# Tuning a minibinder against a DUF4160 protein

The target is a bacterial DUF4160 domain-containing protein.

Target sequence: MAFNLKLPSLLAKMRWKVKIRDKERVEDPHFTIIRGTTTWRVGLRDGRFLDSGSWKDMPEDLRTVVQANLGRLRAAWDRMYPHNPVSGGEAGQDD

Starting binder sequence: SEEEELRLLKRQYDMIMDQKDGFMLQYQAVQAEIRRSGSASPAALRRLAILGKIIRVYEMILVIYEDEIEAREARLQ

Modelled complex:
């Protein structure tokens, strides 16, 4: 089951979504920004876009909401992908 | 039935996600080779660009399915 970050109503009405999908088994920790049918995948470790796009392409208030909720996004990823946690790659690979 | 149709959509969604994972693995393999060799050849960069475009198409399809699944779930509750 996916995690959907609640967005302010103006952003939601403009068709913005931020989610973590529950079946992306081969990818590093990331979340997905969606506008209509366009998507941007963003790394949870470094905040960098994994494909095309940049934070300059995003509404300022969307960037602010994401930044304020990075902890919740990271926790949601770790819950969905307990064997590939956000912090695991830097901890010396204990397992 | 509407429930059977929803189950079919979810199976199709899962199949599409699995296909994207396959292309993602190829993308990651090219990235790993670049890191191992310390440089990216023009051929490797072209391969990344093509795989990236394929993955972008899958991302769009996934959103279309997610929207349809969510709409059908809302009607069935």
């Amino acid at each position: 089951m996916a995690f959907n970050l609640k967005l302010p109503s103006l952003l939601a009405k403009m068709r913005w979504k931020v989610k973590i999908r529950d079946k992306e088994r081969v990818e590093d920790p990331h979340f997905t920004i969606i506008r209509g049918t366009t998507t941007w995948r963003v790394g949870l470790r470094d905040g960098r876009f994994l494909d095309s796009g940049s934070w300059k392409d995003m509404p300022e208030d969307l960037r602010t909401v994401v930044q304020a909720n990075l902890g919740r996004l990271r926790a949601a990823w770790d819950r969905m992908y307990p064997h590939n946690p956000v912090s695991g790659g830097e901890a010396g690979q204990d397992d | 039935s509407e429930e059977e149709e929803l189950r079919l959509l979810k199976r199709q969604y899962d199949m599409i996600m699995d296909q994207k994972d396959g292309f993602m693995l190829q993308y990651q393999a090219v990235q790993a080779e670049i890191r191992r060799s310390g440089s990216a050849s023009p051929a490797a960069l072209r391969r990344l660009a093509i795989l990236g475009k394929i993955i972008r198409v899958y991302e769009m399809i996934l959103v279309i399915y997610e929207d349809e699944i969510e709409a059908r779930e809302a009607r069935l509750q």

Every structure and binding change here is computed by a prediction model, not measured.

1. What is the predicted outcome of changing Asp14 to Tyr in the binder's first helix? An improvement, so this becomes the parent sequence. Asp14 forms a salt bridge with target Lys23. Tyrosine gives that up but still packs against the lysine, and adds packing and a hydrogen bond with target Asp22. The broader contact probably outweighs the lost charge pair.

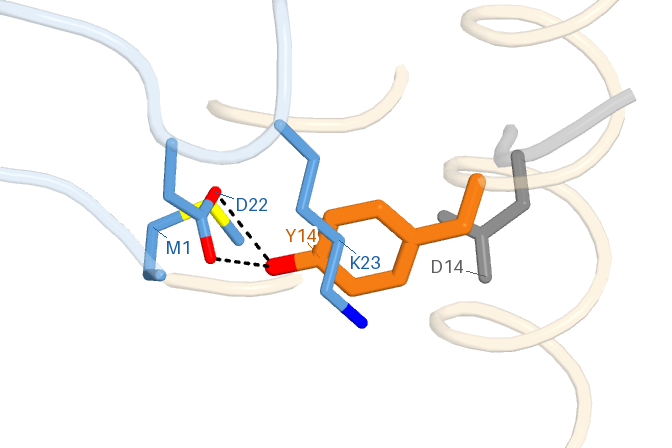
Asp14 to Tyr beside target Asp22 and Lys23, with the old side chain gray, the new one orange and target residues blue. Throughout, dashed lines are the polar contacts of just the one model drawn; some don't hold up in repeat predictions, and the text doesn't count them.

2. If we introduce Asp18 to Arg, one turn along, does predicted binding go down? No, it goes up, and the mutation stays. A salt bridge with target Arg25 becomes a pairing of like charges, but the new arginine lies against Arg25 and hydrogen bonds to the backbone of target Lys23, which may more than compensate.

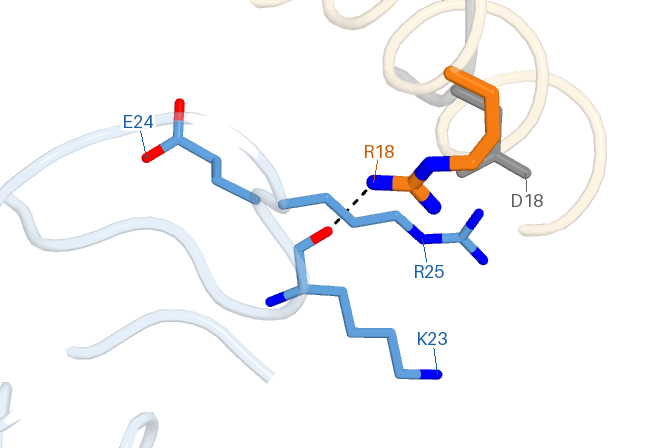
Asp18 to Arg with target Lys23, Glu24 and Arg25.

3. Following Val63 to Tyr in the second helix, how does the binder compare with the parent sequence? It is predicted to bind far worse, so valine stays. Valine nestles against target Ile34 and Thr37, while tyrosine keeps only Ile34, and binder Glu59 loses its hydrogen bond to target Thr39. The ring seems too bulky here.

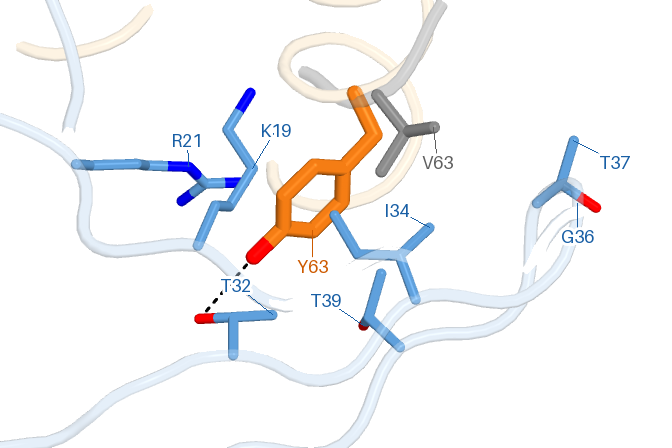
Val63 to Tyr near target Ile34, Thr37 and Thr39.

4. What comes of Asp21 to Glu with Glu70 to Met, one in each helix? A large predicted reduction, and both are discarded. In the parent sequence, Asp21 rests on target Val26, and Glu70 forms salt bridges with target Lys17 and Lys19. The variant cannot be placed reliably on the target. Losing those bridges is a plausible cause, though this step cannot separate the mutations.

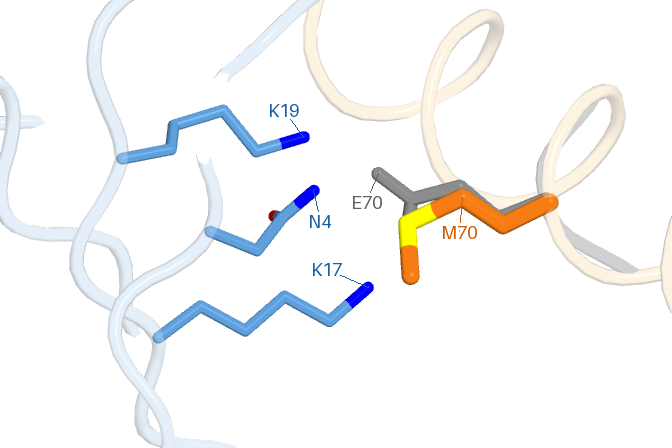
Glu70 to Met, laid onto the parent's pose, near target Lys17 and Lys19.

5. With Val63 to Pro and Asp67 to Glu in the second helix, does predicted binding fall? Yes, sharply, and neither is kept. The original residues touch target Ile34 and Thr37 and pair with target Lys17, respectively. No dependable bound structure emerges. Proline may distort the helix, but the longer acid could also contribute.

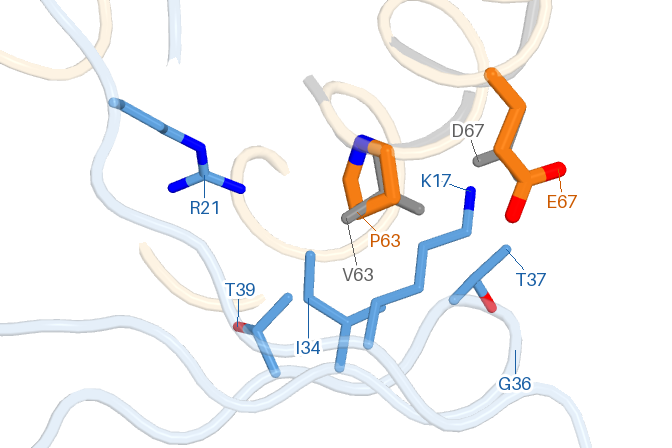
Val63 to Pro and Asp67 to Glu, overlaid on the parent's pose, near target Lys17, Ile34 and Thr37.

6. After Glu70 to Pro, how does the binder compare? Its modelled binding is far worse, so the parent sequence stands. Proline cannot pair with target Lys17 and Lys19, and it also lacks the backbone hydrogen a helix uses. With the variant's placement uncertain, either could be responsible.

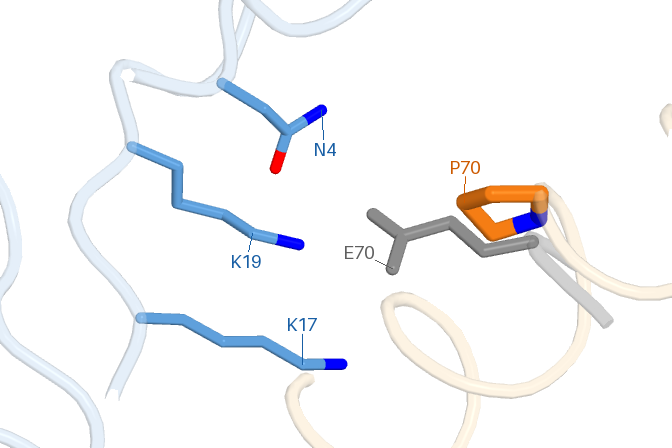
Glu70 to Pro, laid onto the parent's pose, beside target Lys17 and Lys19.

7. What is the outcome of Glu59 to Thr in the second helix? A large predicted loss, so glutamate remains. Threonine still touches target Thr39 but loses both the hydrogen bond to it and the salt bridge with target Arg21. Binder Tyr14 also lets go of target Asp22. Glutamate's reach and charge appear valuable despite the nearby target acids Glu24 and Glu27.

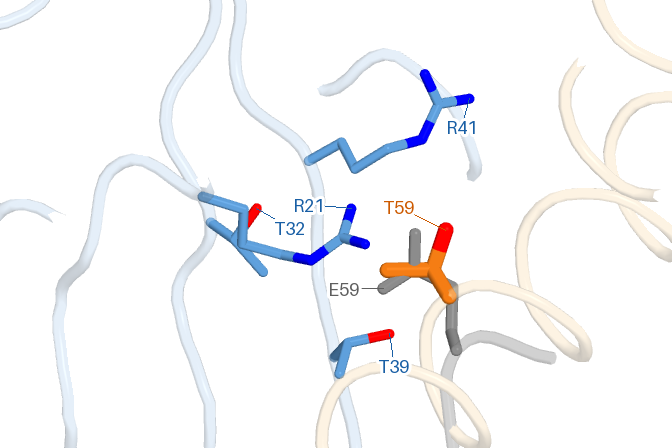
Glu59 to Thr with target Arg21, Thr39 and Arg41.

8. If we introduce Met17 to Gln and Gly22 to Pro in the first helix, does predicted binding go down? No, it rises, and both join the parent sequence. Glutamine trades methionine's packing on target Arg21 and Glu24 for a hydrogen bond to the backbone of target Asp22. Binder position 22 makes no lasting contact either way. Farther along, binder Met24 and Tyr27 settle against target Arg41 and Asp51, respectively. Neither mutation can be credited alone.

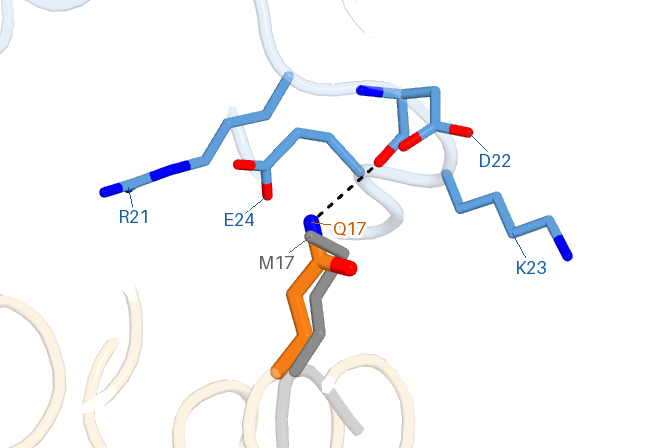
Met17 to Gln beside target Arg21, Asp22, Lys23 and Glu24.

9. Following Gln28 to Gly and Ile55 to Arg, one in each helix, how does the binder fare? It is predicted to bind comparably, and the pair is not adopted. Glycine loses a hydrogen bond to the backbone of target Val26. Where Ile55 only grazes target Arg41 and Asp51, arginine forms a salt bridge with the acid but puts positive charge beside Arg41. Gains and losses may cancel.

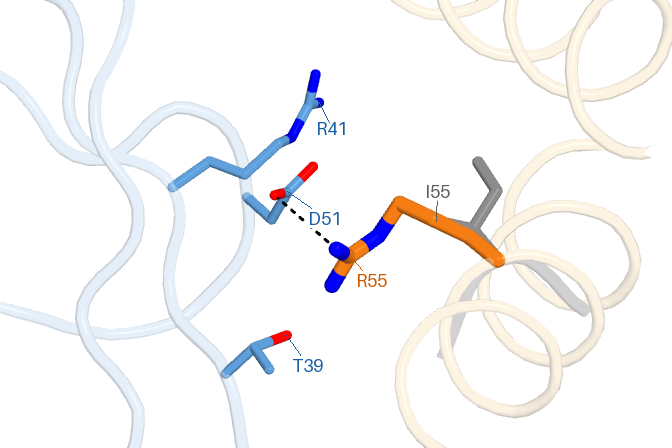
Ile55 to Arg with target Thr39, Arg41 and Asp51.

10. What does Tyr27 to Ile in the first helix do? It brings no meaningful predicted shift, so tyrosine stays. Isoleucine loses the ring's packing against target Asp51, which suggests that this contact contributes little.

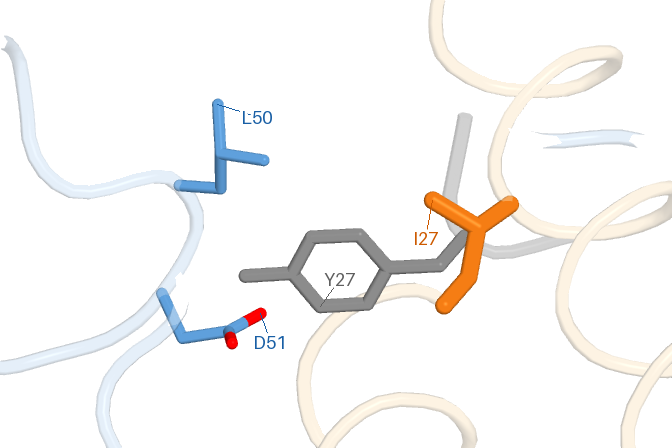
Tyr27 to Ile near target Leu50 and Asp51.

11. Does Glu70 to Leu lower predicted binding? Yes, steeply, and it is dropped. Leucine suits a helix but offers no charge to target Lys17 and Lys19, and the model finds no convincing arrangement. Methionine, proline and leucine all remove this acid, making the lost salt bridges the likeliest shared explanation.

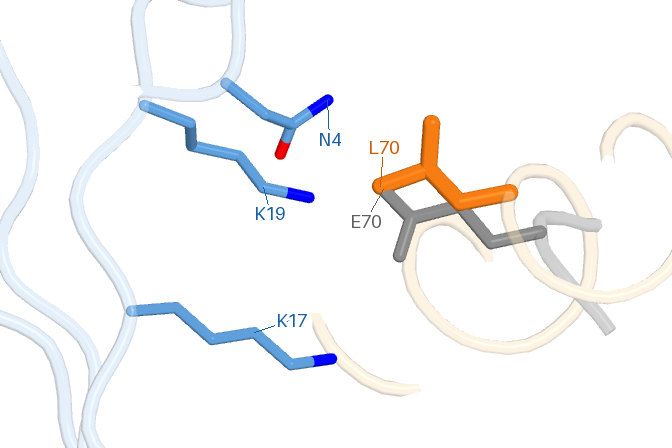
Glu70 to Leu, overlaid on the parent's pose, with target Lys17 and Lys19.

12. After Glu66 to Asn, one turn earlier, how does the binder compare? It is expected to bind far worse, so glutamate is retained. Glu66 bridges target Lys19 and Arg21, which a neutral amide cannot do in the same way. The variant's own contacts are too uncertain to read, but charge probably matters here too.

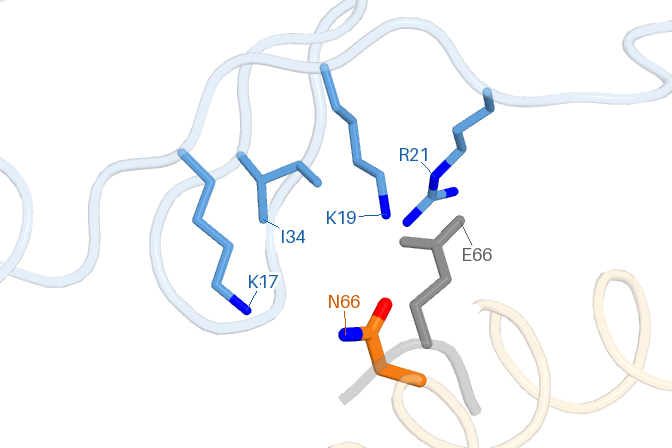
Glu66 to Asn near target Lys17, Lys19 and Arg21.

13. What is the outcome of Gln17 to Asn with Glu66 to Asp? A large predicted reduction, and neither carries forward. Both side chains shorten by one carbon. Asp66 keeps the bridges to target Lys19 and Arg21, while Asn17 bonds to target Glu24 instead of the Asp22 backbone. Binder Arg18 loses its backbone bond too, and binder Lys20 its salt bridge with target Glu27, so the first helix may be less well anchored.

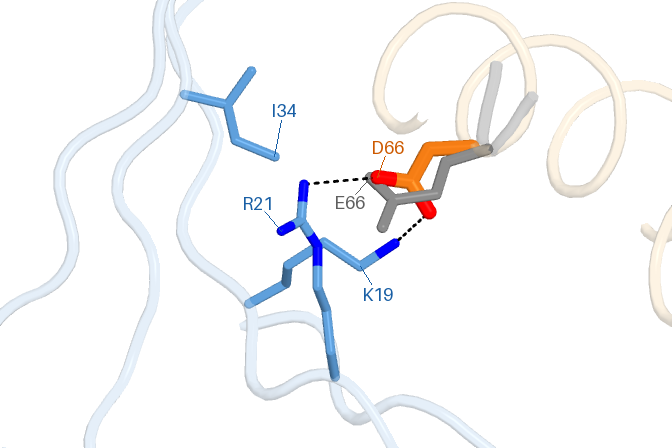
Glu66 to Asp with target Lys19, Arg21 and Ile34.

14. If we combine Leu62 to Met with Glu66 to Asp in the second helix, does predicted binding go down? No, it holds steady, and the parent sequence is unchanged. Methionine lies against target Arg21 as leucine does, and Asp66 bridges only target Lys19. Aspartate is thus tolerable in this setting, which points to Asn17, or its combination with Asp66, in the previous step.

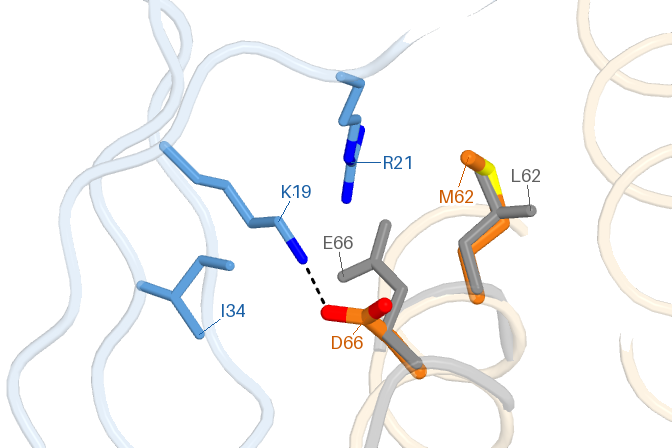
Leu62 to Met and Glu66 to Asp near target Lys19, Arg21 and Ile34.

15. Following Tyr14 to Arg and Leu62 to Glu, how does the binder compare? Its computed binding is far worse, and both are set aside. Glu62 adds a salt bridge with target Arg21, but Arg14 keeps only the packing on target Lys23 and loses Asp22. Binder Arg18 again loses its backbone bond. These losses may outweigh the new bridge, though Glu62 could carry its own cost.

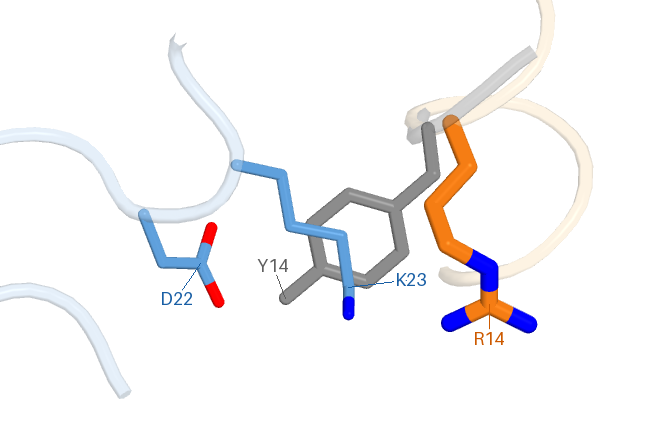
Tyr14 to Arg beside target Asp22 and Lys23.

16. What comes of Ile64 to Trp in the second helix? A predicted reduction, so isoleucine stays. Both residues merely brush target Thr37, so their own contacts do not explain it. Binder Val63 and Met24 lose their packing on target Thr37 and Val26, respectively, perhaps because the large ring shifts the fit.

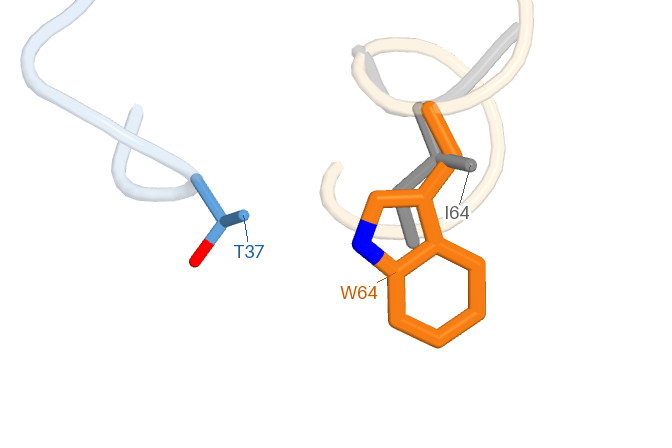
Ile64 to Trp near target Thr37.

The best design comes from step 8 and carries Asp14 to Tyr, Met17 to Gln, Asp18 to Arg and Gly22 to Pro. It is predicted to bind far better than the start, with a confidently modelled interface.

Final binder sequence: SEEEELRLLKRQYYMIQRQKDPFMLQYQAVQAEIRRSGSASPAALRRLAILGKIIRVYEMILVIYEDEIEAREARLQ

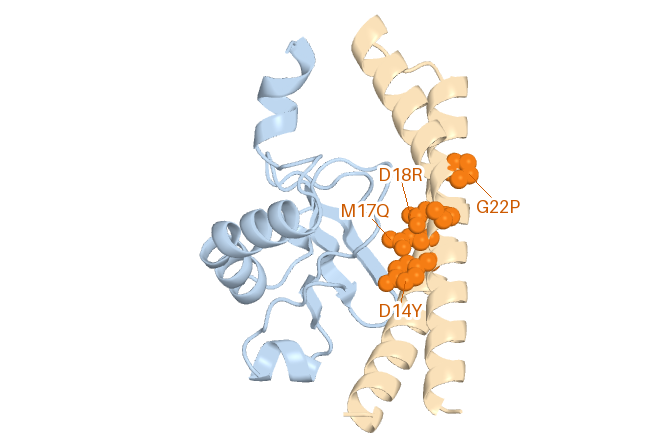
The final complex, with the target pale blue, the binder pale orange and side chains that differ from the start as orange spheres.

The predictions favor a row of acids on the binder's second helix: Glu59 facing target Arg21 and Arg41, Glu66 facing Lys19 and Arg21, and Glu70 facing Lys17 and Lys19. Binder Asp67 also pairs with Lys17 but is never changed alone. Among these acids, a compact hydrophobic residue at position 63 suits target Ile34 and Thr37, while leucine or methionine at 62 covers target Arg21.

On the first helix, they favor side chains that reach the target loop from Asp22 to Arg25 and hydrogen bond to it: aromatic Tyr14, long Arg18, and Gln17, which arrives together with Pro22. Binder positions 27, 28 and 55 appear more forgiving. The predictions argue against neutralizing positions 59, 66 or 70, placing large rings at 63 or 64, and assuming that an extra salt bridge will make up for contacts lost elsewhere.